A minibinder against a MobA-like NTP transferase domain

The binder covered a surface where strands, helices and loops meet on a MobA-like NTP transferase domain-containing protein from Gammaproteobacteria. The patch mixed charged and polar groups with aliphatic and aromatic side chains.

Target sequence: MRIGALLLAAGFSSRFGGVKLLAALDSGTRVFDQTFARLQAAVPETVVLTRPELSSELDATARRVEVFSEAERGMGATLAFGMQFTGGWDACMICLSDMPFIASDTYRTLAEQATSDSILLPECDGETGNPVVFGSAFFSELGKLSGDAGGKVLIRQHPDKVIKLKLQDRAILMDIDTPQDLAQLQASQT

Starting binder, 64 residues: MFSPEELYEFYEENGMEGLARLMRSSGLSRRENRRLAREFISYAWRVKGEKLDYFEFERLLEAQ

Computed backbone of the complex, before any changes:
């Protein structure tokens, strides 16, 4: 089983008051850099998908940064663009770059449980979160996504292929939207 | 400089290892070779419908 990751770093941060991926955690590490470091430790074949305006800021911290010039078209378009880099993979982990508190062991457990013919959803306290792992059976459909429609479309279309993995890591539910979210999430980590 | 089509034609005749060897000898920077590799992989997929192994090709480009 060869498992790779697409790390979505092309979003726009309208409610954060700046580029949230570049915001520093209390440790001094940027949101993006901590997310990437924890993911990369578990999934060495990781491709960062970003927009032109961010490429120089992310290049120093990621080995494989691919730029999608049409990122404003939405998450579905960015993901479809990323599917050209999945050759040889048996499954693809779709990761959000604004989730710096997910443990490396969480990424590793999801990668270990992935199969080529299923959709693996992490679940904590009865709620599903991120990242989601799509088996290679779904790569063609992921490549056809457009607009803002992310992987949720495929999850809804294939309920019999969805496997929920119960985890203790609540960080799978915790994305950052505002500076207050970041402050609250950091406080809860101590 | 090679176009994605020229790289694909060379790949068809020589395989990924042959193309990687050509690109290693090109004198281009690592960054430029990664850019050409991406364009080649994208061309193979978009135009020829062939999904190539990007990480395998990158490993071949970095070989001595």
């Amino acid at each position: 089983m060869r498992i790779g990751a697409l790390l979505l770093a092309a979003g726009f941060s309208s409610r954060f008051g700046g580029v949230k991926l570049l915001a520093a955690l209390d440790s001094g590490t940027r949101v993006f850099d901590q997310t990437f470091a924890r993911l990369q430790a578990a999934v060495p074949e990781t491709v960062v998908l970003t927009r032109p305006e961010l490429s120089s800021e992310l290049d120093a911290t990621a080995r494989r940064v691919e730029v999608f010039s049409e990122a404003e078209r939405g998450m579905g378009a960015t993901l479809a663009f990323g599917m050209q880099f999945t050759g040889g993979w048996d499954a693809c982990m779709i990761c959000l770059s604004d989730m710096p508190f997910i443990a490396s062991d969480t990424y590793r457990t999801l990668a270990e449980q992935a199969t080529s013919d299923s959709i693996l959803l992490p679940e904590c306290d009865g709620e599903t979160g991120n990242p989601v792992v799509f088996g290679s059976a779904f790569f063609s459909e992921l490549g056809k996504l457009s607009g803002d429609a992310g992987g949720k479309v495929l999850i809804r279309q294939h309920p019999d292929k969805v496997i929920k993995l119960k985890l203790q890591d609540r960080a799978i539910l915790m994305d950052i939207d505002t500076p207050q979210d970041l402050a609250q999430l950091q406080a809860s980590q101590t | 400089m090679f176009s994605p089509e020229e790289l694909y034609e060379f790949y068809e005749e020589n395989g990924m290892e042959g193309l990687a060897r050509l690109m290693r000898s090109s004198g281009l920077s690592r960054r430029e070779n990664r850019r050409l590799a991406r364009e080649f992989i994208s061309y193979a997929w978009r135009v020829k419908g062939e999904k190539l192994d990007y990480f395998e090709f990158e490993r071949l480009l970095e070989a001595q």

Every structure and binding outcome here was computed, and none was measured.

In the starting model, the binder's helix 3 set R38 against target E66, and S42 and W45 against target Q84. In the following loop, binder K51 and D53 reached target M83, T86, G87 and R2. From helix 4, binder Y54, F55 and E58 gathered around target R64. Each round began from the reference, the best design up to that point.

In round 1, the binder bearing R38→K and F55→V was predicted to underperform the reference. Binder R38 had formed a salt bridge with target E66, while F55 had rested against target E45, V47, R64 and W89. The variant could not be placed reliably. Valine may have been too small for the space the ring had filled, but the mutations were not tested separately. Neither was kept.

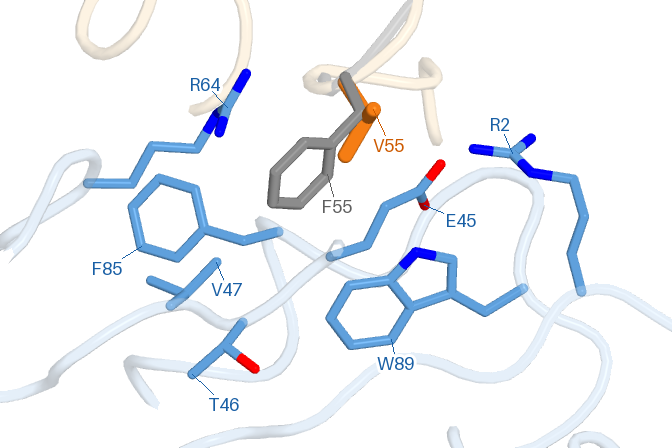
F55→V laid onto the earlier pose near target E45, V47, R64 and W89, with the old side chain gray, the new one orange and target residues blue. The close-ups each come from a single predicted structure, whose polar contacts are dashed; the text counts only contacts that most of the models share.

In round 2, predicted binding under E58→K was impaired. The binder's helix 4 glutamate had paired with target R64, and the lysine variant yielded no dependable pose. Reversing the charge probably turned attraction into repulsion. E58 stayed.

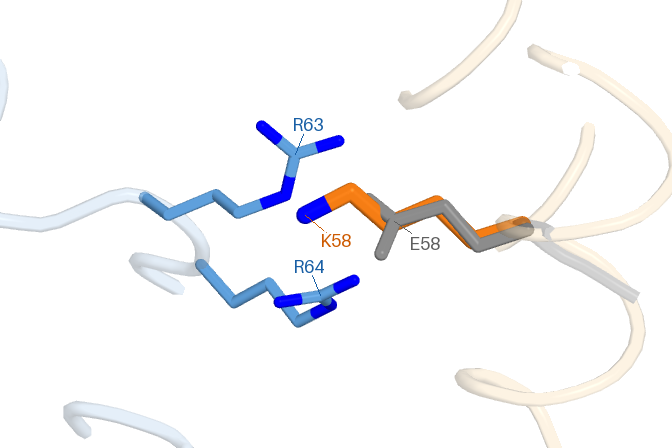
E58→K laid onto the earlier pose beside target R63 and R64.

In round 3, the binder mutations I41→Y and L52→I greatly increased predicted affinity, and the variant became the reference. In helix 3, I41 had grazed target Q84, and tyrosine also brushed target F85. In the loop, L52 had skimmed target G87, and isoleucine added a faint contact with target Q84.

Elsewhere, binder R38 gained a hydrogen bond to the backbone of target V65, and binder Y54 and F55 gained packing against target E66 and T46, respectively. Binder S42 and K51 lost their hydrogen bonds to the target. A larger ring and a differently branched loop residue may have seated the whole binder better, though neither could be credited alone.

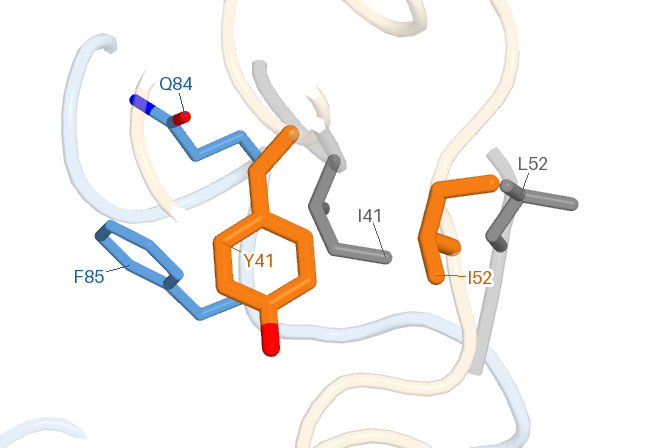
I41→Y and L52→I with target Q84 and F85.

In round 4, computed scoring placed E58→D below the reference. Aspartate kept the salt bridge to target R64 but no longer lay against that residue. The reference's salt bridge from binder E62 to the same arginine also disappeared, although binder K51 regained a hydrogen bond to target T86. Charge alone seemed insufficient at position 58, and the longer glutamate was retained.

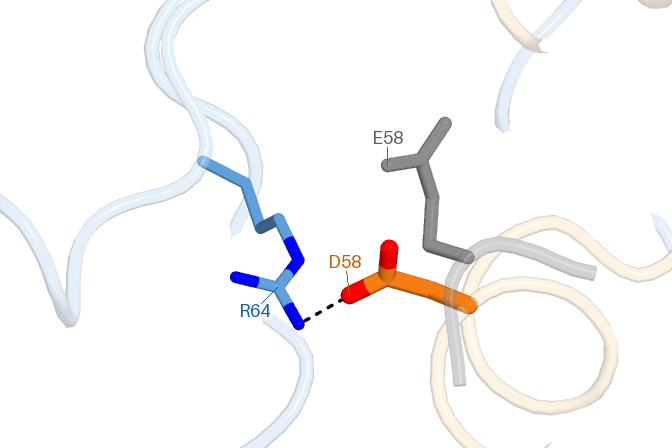
E58→D beside target R64.

Round 5 put R38→W and Y54→W on the binder; modelled affinity fell far below the reference. Binder R38 had engaged target V65 and E66. Binder Y54 had nestled among target V47, R64, E66 and F85, hydrogen bonding to E66. No trustworthy pose emerged. Loss of the positive charge or crowding by either bulky indole could have been responsible, and both mutations were dropped.

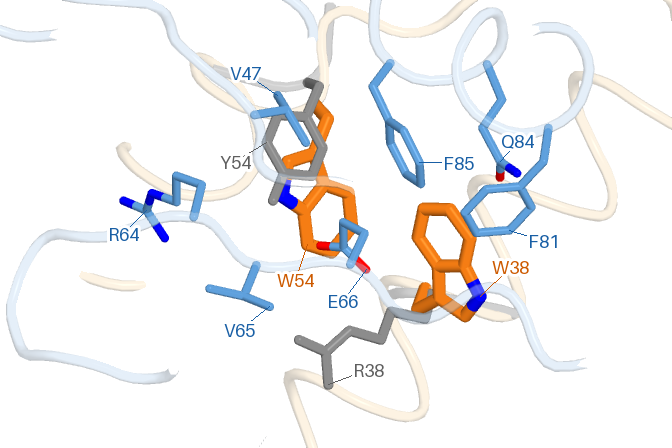
R38→W and Y54→W laid onto the earlier pose near target V47, R64, V65, E66 and F85.

In round 6, the binder bearing E56→Q was predicted to underperform the reference by a wide margin. This helix 4 glutamate had only brushed target R2, and glutamine made no lasting contact. Binder R59 now formed a salt bridge with target E45 but also approached the positive target R2, while binder K51 bonded to target T86. The acid may have helped balance the local charge despite its slight contact. E56 stayed.

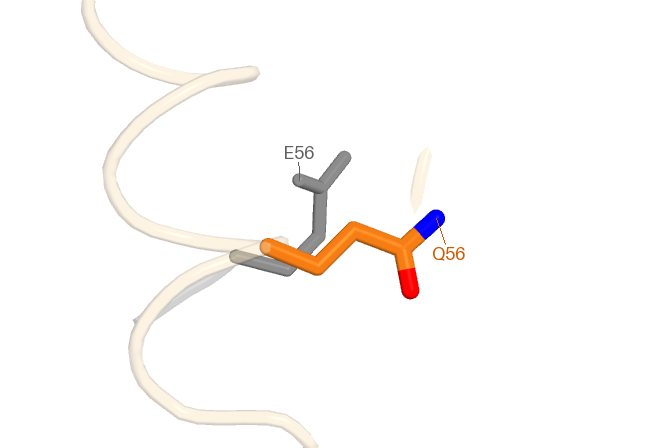
E56→Q, with no target residue near enough to be drawn.

In round 7, predicted binding under R38→T was severely impaired. Threonine hydrogen bonded to target E66, but lost arginine's salt bridge and packing there, along with the bond to the target V65 backbone. Binder E58 also came near the like-charged target E66. Binder Y41 settled onto target F85 and binder R34 left the vicinity of target R64, without rescuing the result. This single mutation suggested that position 38 needed both reach and positive charge, and it was discarded.

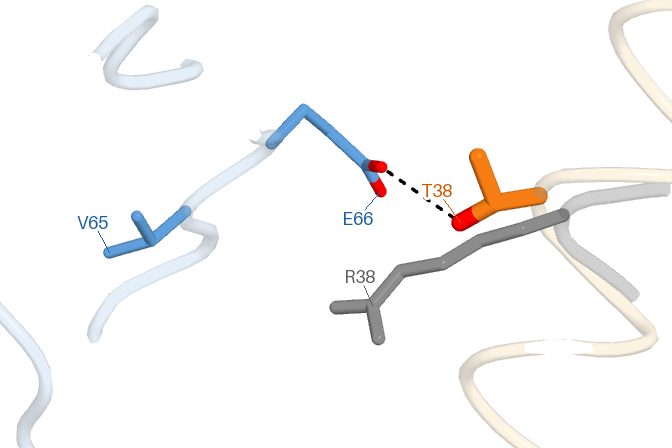
R38→T with target V65 and E66.

In round 8, the binder mutations W45→S and D53→Q sharply decreased predicted affinity. Binder W45 had lain over target Q84, while D53 had paired with target R2 and leaned on target G87. The variant's placement was uncertain. Serine removed a broad packing surface and glutamine removed a charge, so either could have done the damage. Neither went forward.

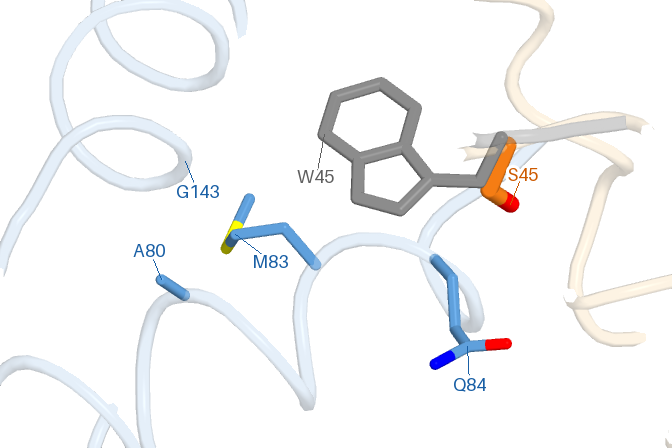
W45→S laid onto the earlier pose near target A80, M83, Q84 and G143.

In round 9, computed scoring put F55→Y far below the reference. The binder's phenylalanine had fitted among target E45, T46, V47, R64 and W89, and tyrosine gave no reliable pose. The added hydroxyl may have lacked room or a hydrogen-bonding partner. A snug site suited to a nonpolar ring would also fit the earlier result involving valine. F55 stayed.

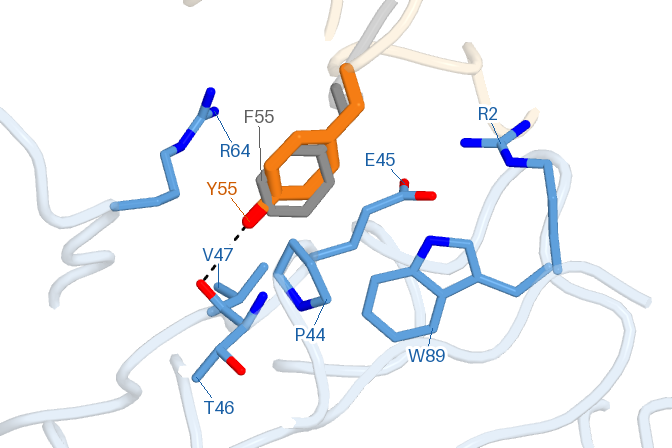
F55→Y among target E45, T46, V47, R64 and W89.

Round 10 put R34→D on the binder; expected affinity dropped steeply relative to the reference. This helix 3 arginine had sat near target R64, an apparently unfavorable meeting of positive charges. Aspartate found no steady partner on the target. The contacts did not explain the loss, and R34 was retained.

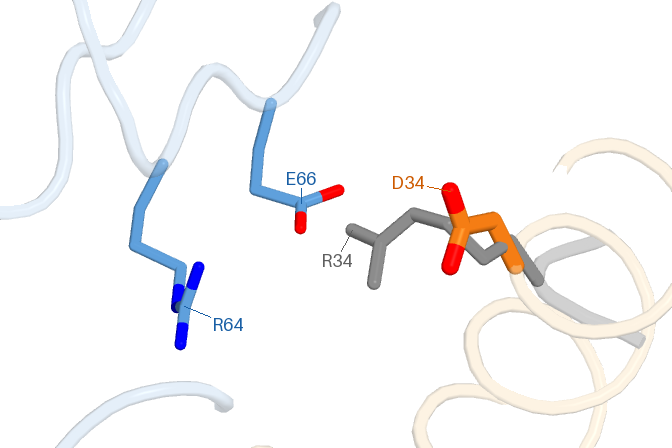
R34→D with target R64 and E66.

In round 11, the binder bearing Y41→F and I52→V fell far short of the reference in the predictions. Without its hydroxyl, position 41 lost its light contacts with target Q84 and F85. The smaller valine still grazed target G87 but no longer Q84, and binder E62 lost its salt bridge to target R64. As in round 3, these marginal positions seemed to influence contacts farther away, with their separate roles unresolved. Both mutations were dropped.

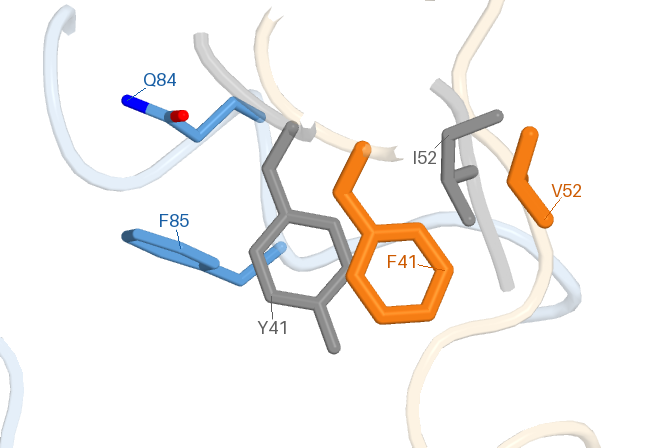
Y41→F and I52→V with target Q84 and F85.

In round 12, modelled binding under E58→Q and E62→K was impaired. Both helix 4 glutamates had formed salt bridges with target R64. Binder Q58 kept only the packing, K62 had no persistent contact, and R34 no longer sat near that target arginine. The result was consistent with target R64 favoring acidic partners, and the reference stood.

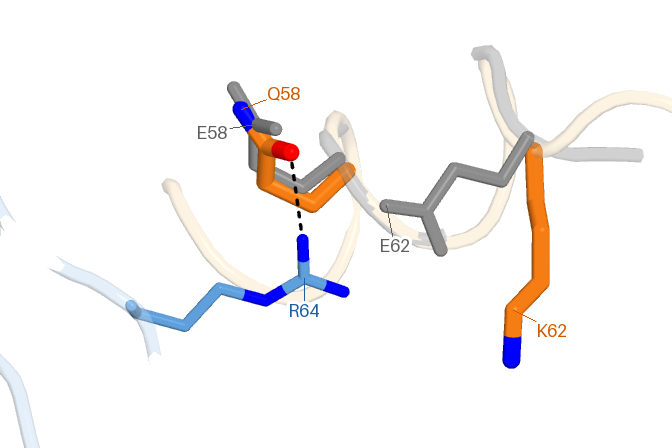
E58→Q and E62→K beside target R64.

In round 13, the binder's D53→E mutation greatly decreased predicted affinity. The loop aspartate had bridged to target R2 while lying against target G87, and the glutamate variant had no well-defined pose. Since charge was conserved, the extra methylene probably spoiled a close geometric fit. D53 stayed.

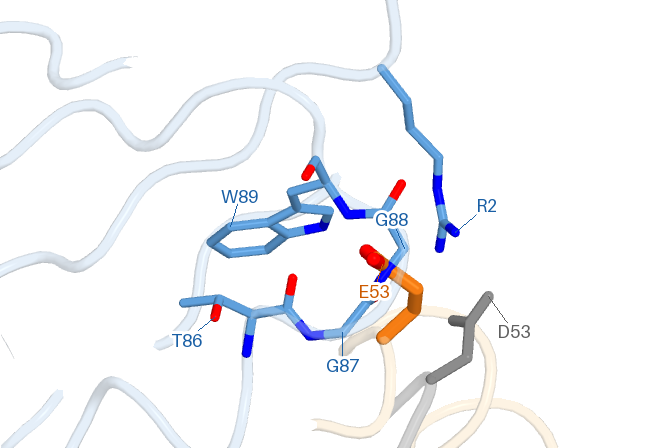
D53→E laid onto the earlier pose near target R2, G87 and W89.

In round 14, computed scoring placed R38→N with I52→N far below the reference. Binder R38 had held target V65 and E66, and I52 had lightly met target Q84 and G87. The variant could not be positioned with confidence. A short, neutral residue at 38 had already fared poorly, although the polar loop substitution might have added to the loss. Neither was kept.

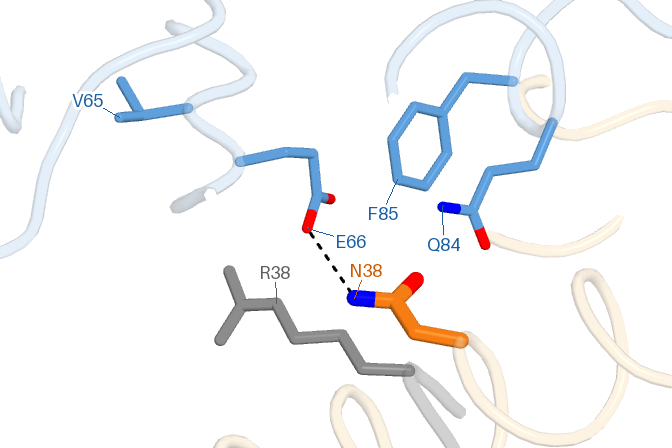
R38→N with target V65, E66, Q84 and F85.

Round 15 put S42→A on the binder; predicted affinity increased, and this became the reference. The helix 3 serine had been making only glancing contact with target Q84. With alanine, the binder backbone at 42 hydrogen bonded to that glutamine, and binder K51 gained packing against target M83. Alanine's small size and preference for helices may have let this segment settle more closely.

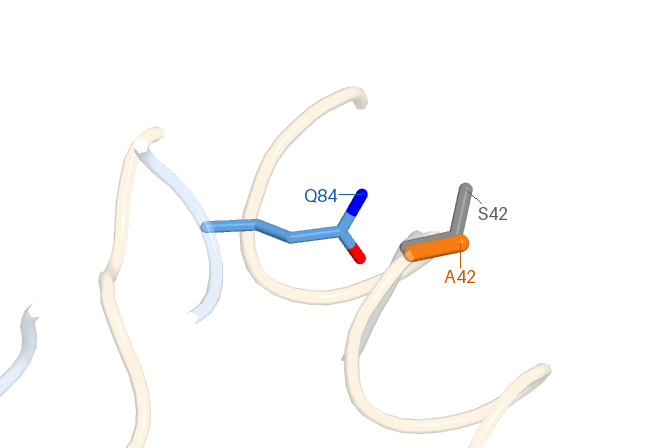
S42→A beside target Q84.

In round 16, the binder bearing K51→R was predicted to outperform the reference, and replaced it. Arginine preserved the loop lysine's packing against target M83 and F139 and added hydrogen bonds to target T86, including its backbone. Binder I52 also gained a main-chain to main-chain hydrogen bond with target G87. The guanidinium group, with donors spread over a broad plane, probably fastened the two loops together more firmly.

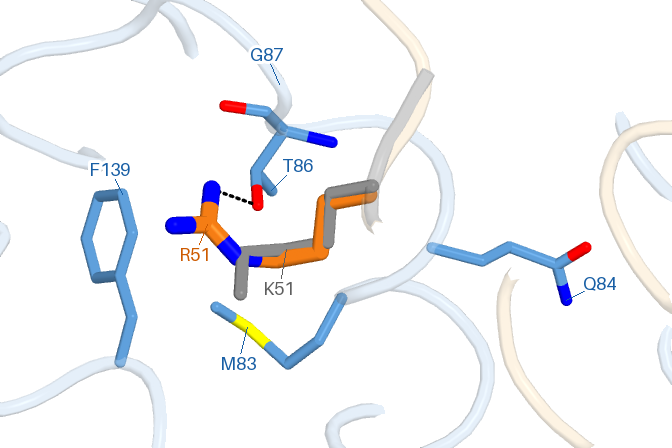
K51→R with target M83, Q84, T86, G87 and F139.

The best design overall came from round 16 and carried I41→Y, S42→A, K51→R and L52→I. It was predicted to bind far better than the start, with a confidently modelled interface.

Final binder: MFSPEELYEFYEENGMEGLARLMRSSGLSRRENRRLAREFYAYAWRVKGERIDYFEFERLLEAQ

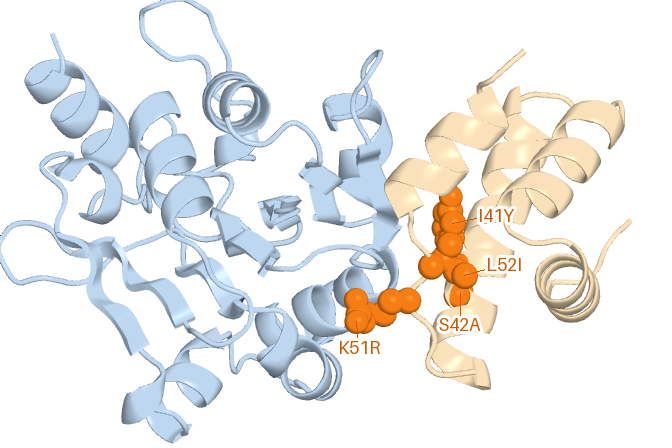
The final complex, with the target pale blue, the binder pale orange and side chains that differ from the start as orange spheres.

The predictions favored a binder whose charged side chains matched the target in length as well as sign. That meant a long arginine at 38 for target E66 and the V65 backbone, a short aspartate at 53 for target R2, and glutamates at 58 and probably 62 for target R64. Aromatic packing came from binder F55 beside target V47 and W89, and from binder W45 and Y54, which were only altered alongside other positions. Along target M83 to G87, the models preferred a small alanine at 42, a hydrogen-bonding arginine at 51, and the pair Y41 and I52.

The predictions disfavored reversing or removing those charges, exchanging aspartate and glutamate at 53 or 58, and adding a hydroxyl to binder F55. They also favored keeping binder R34 and E56, where the substitutions tried were costly even though the original contacts had looked unhelpful or slight.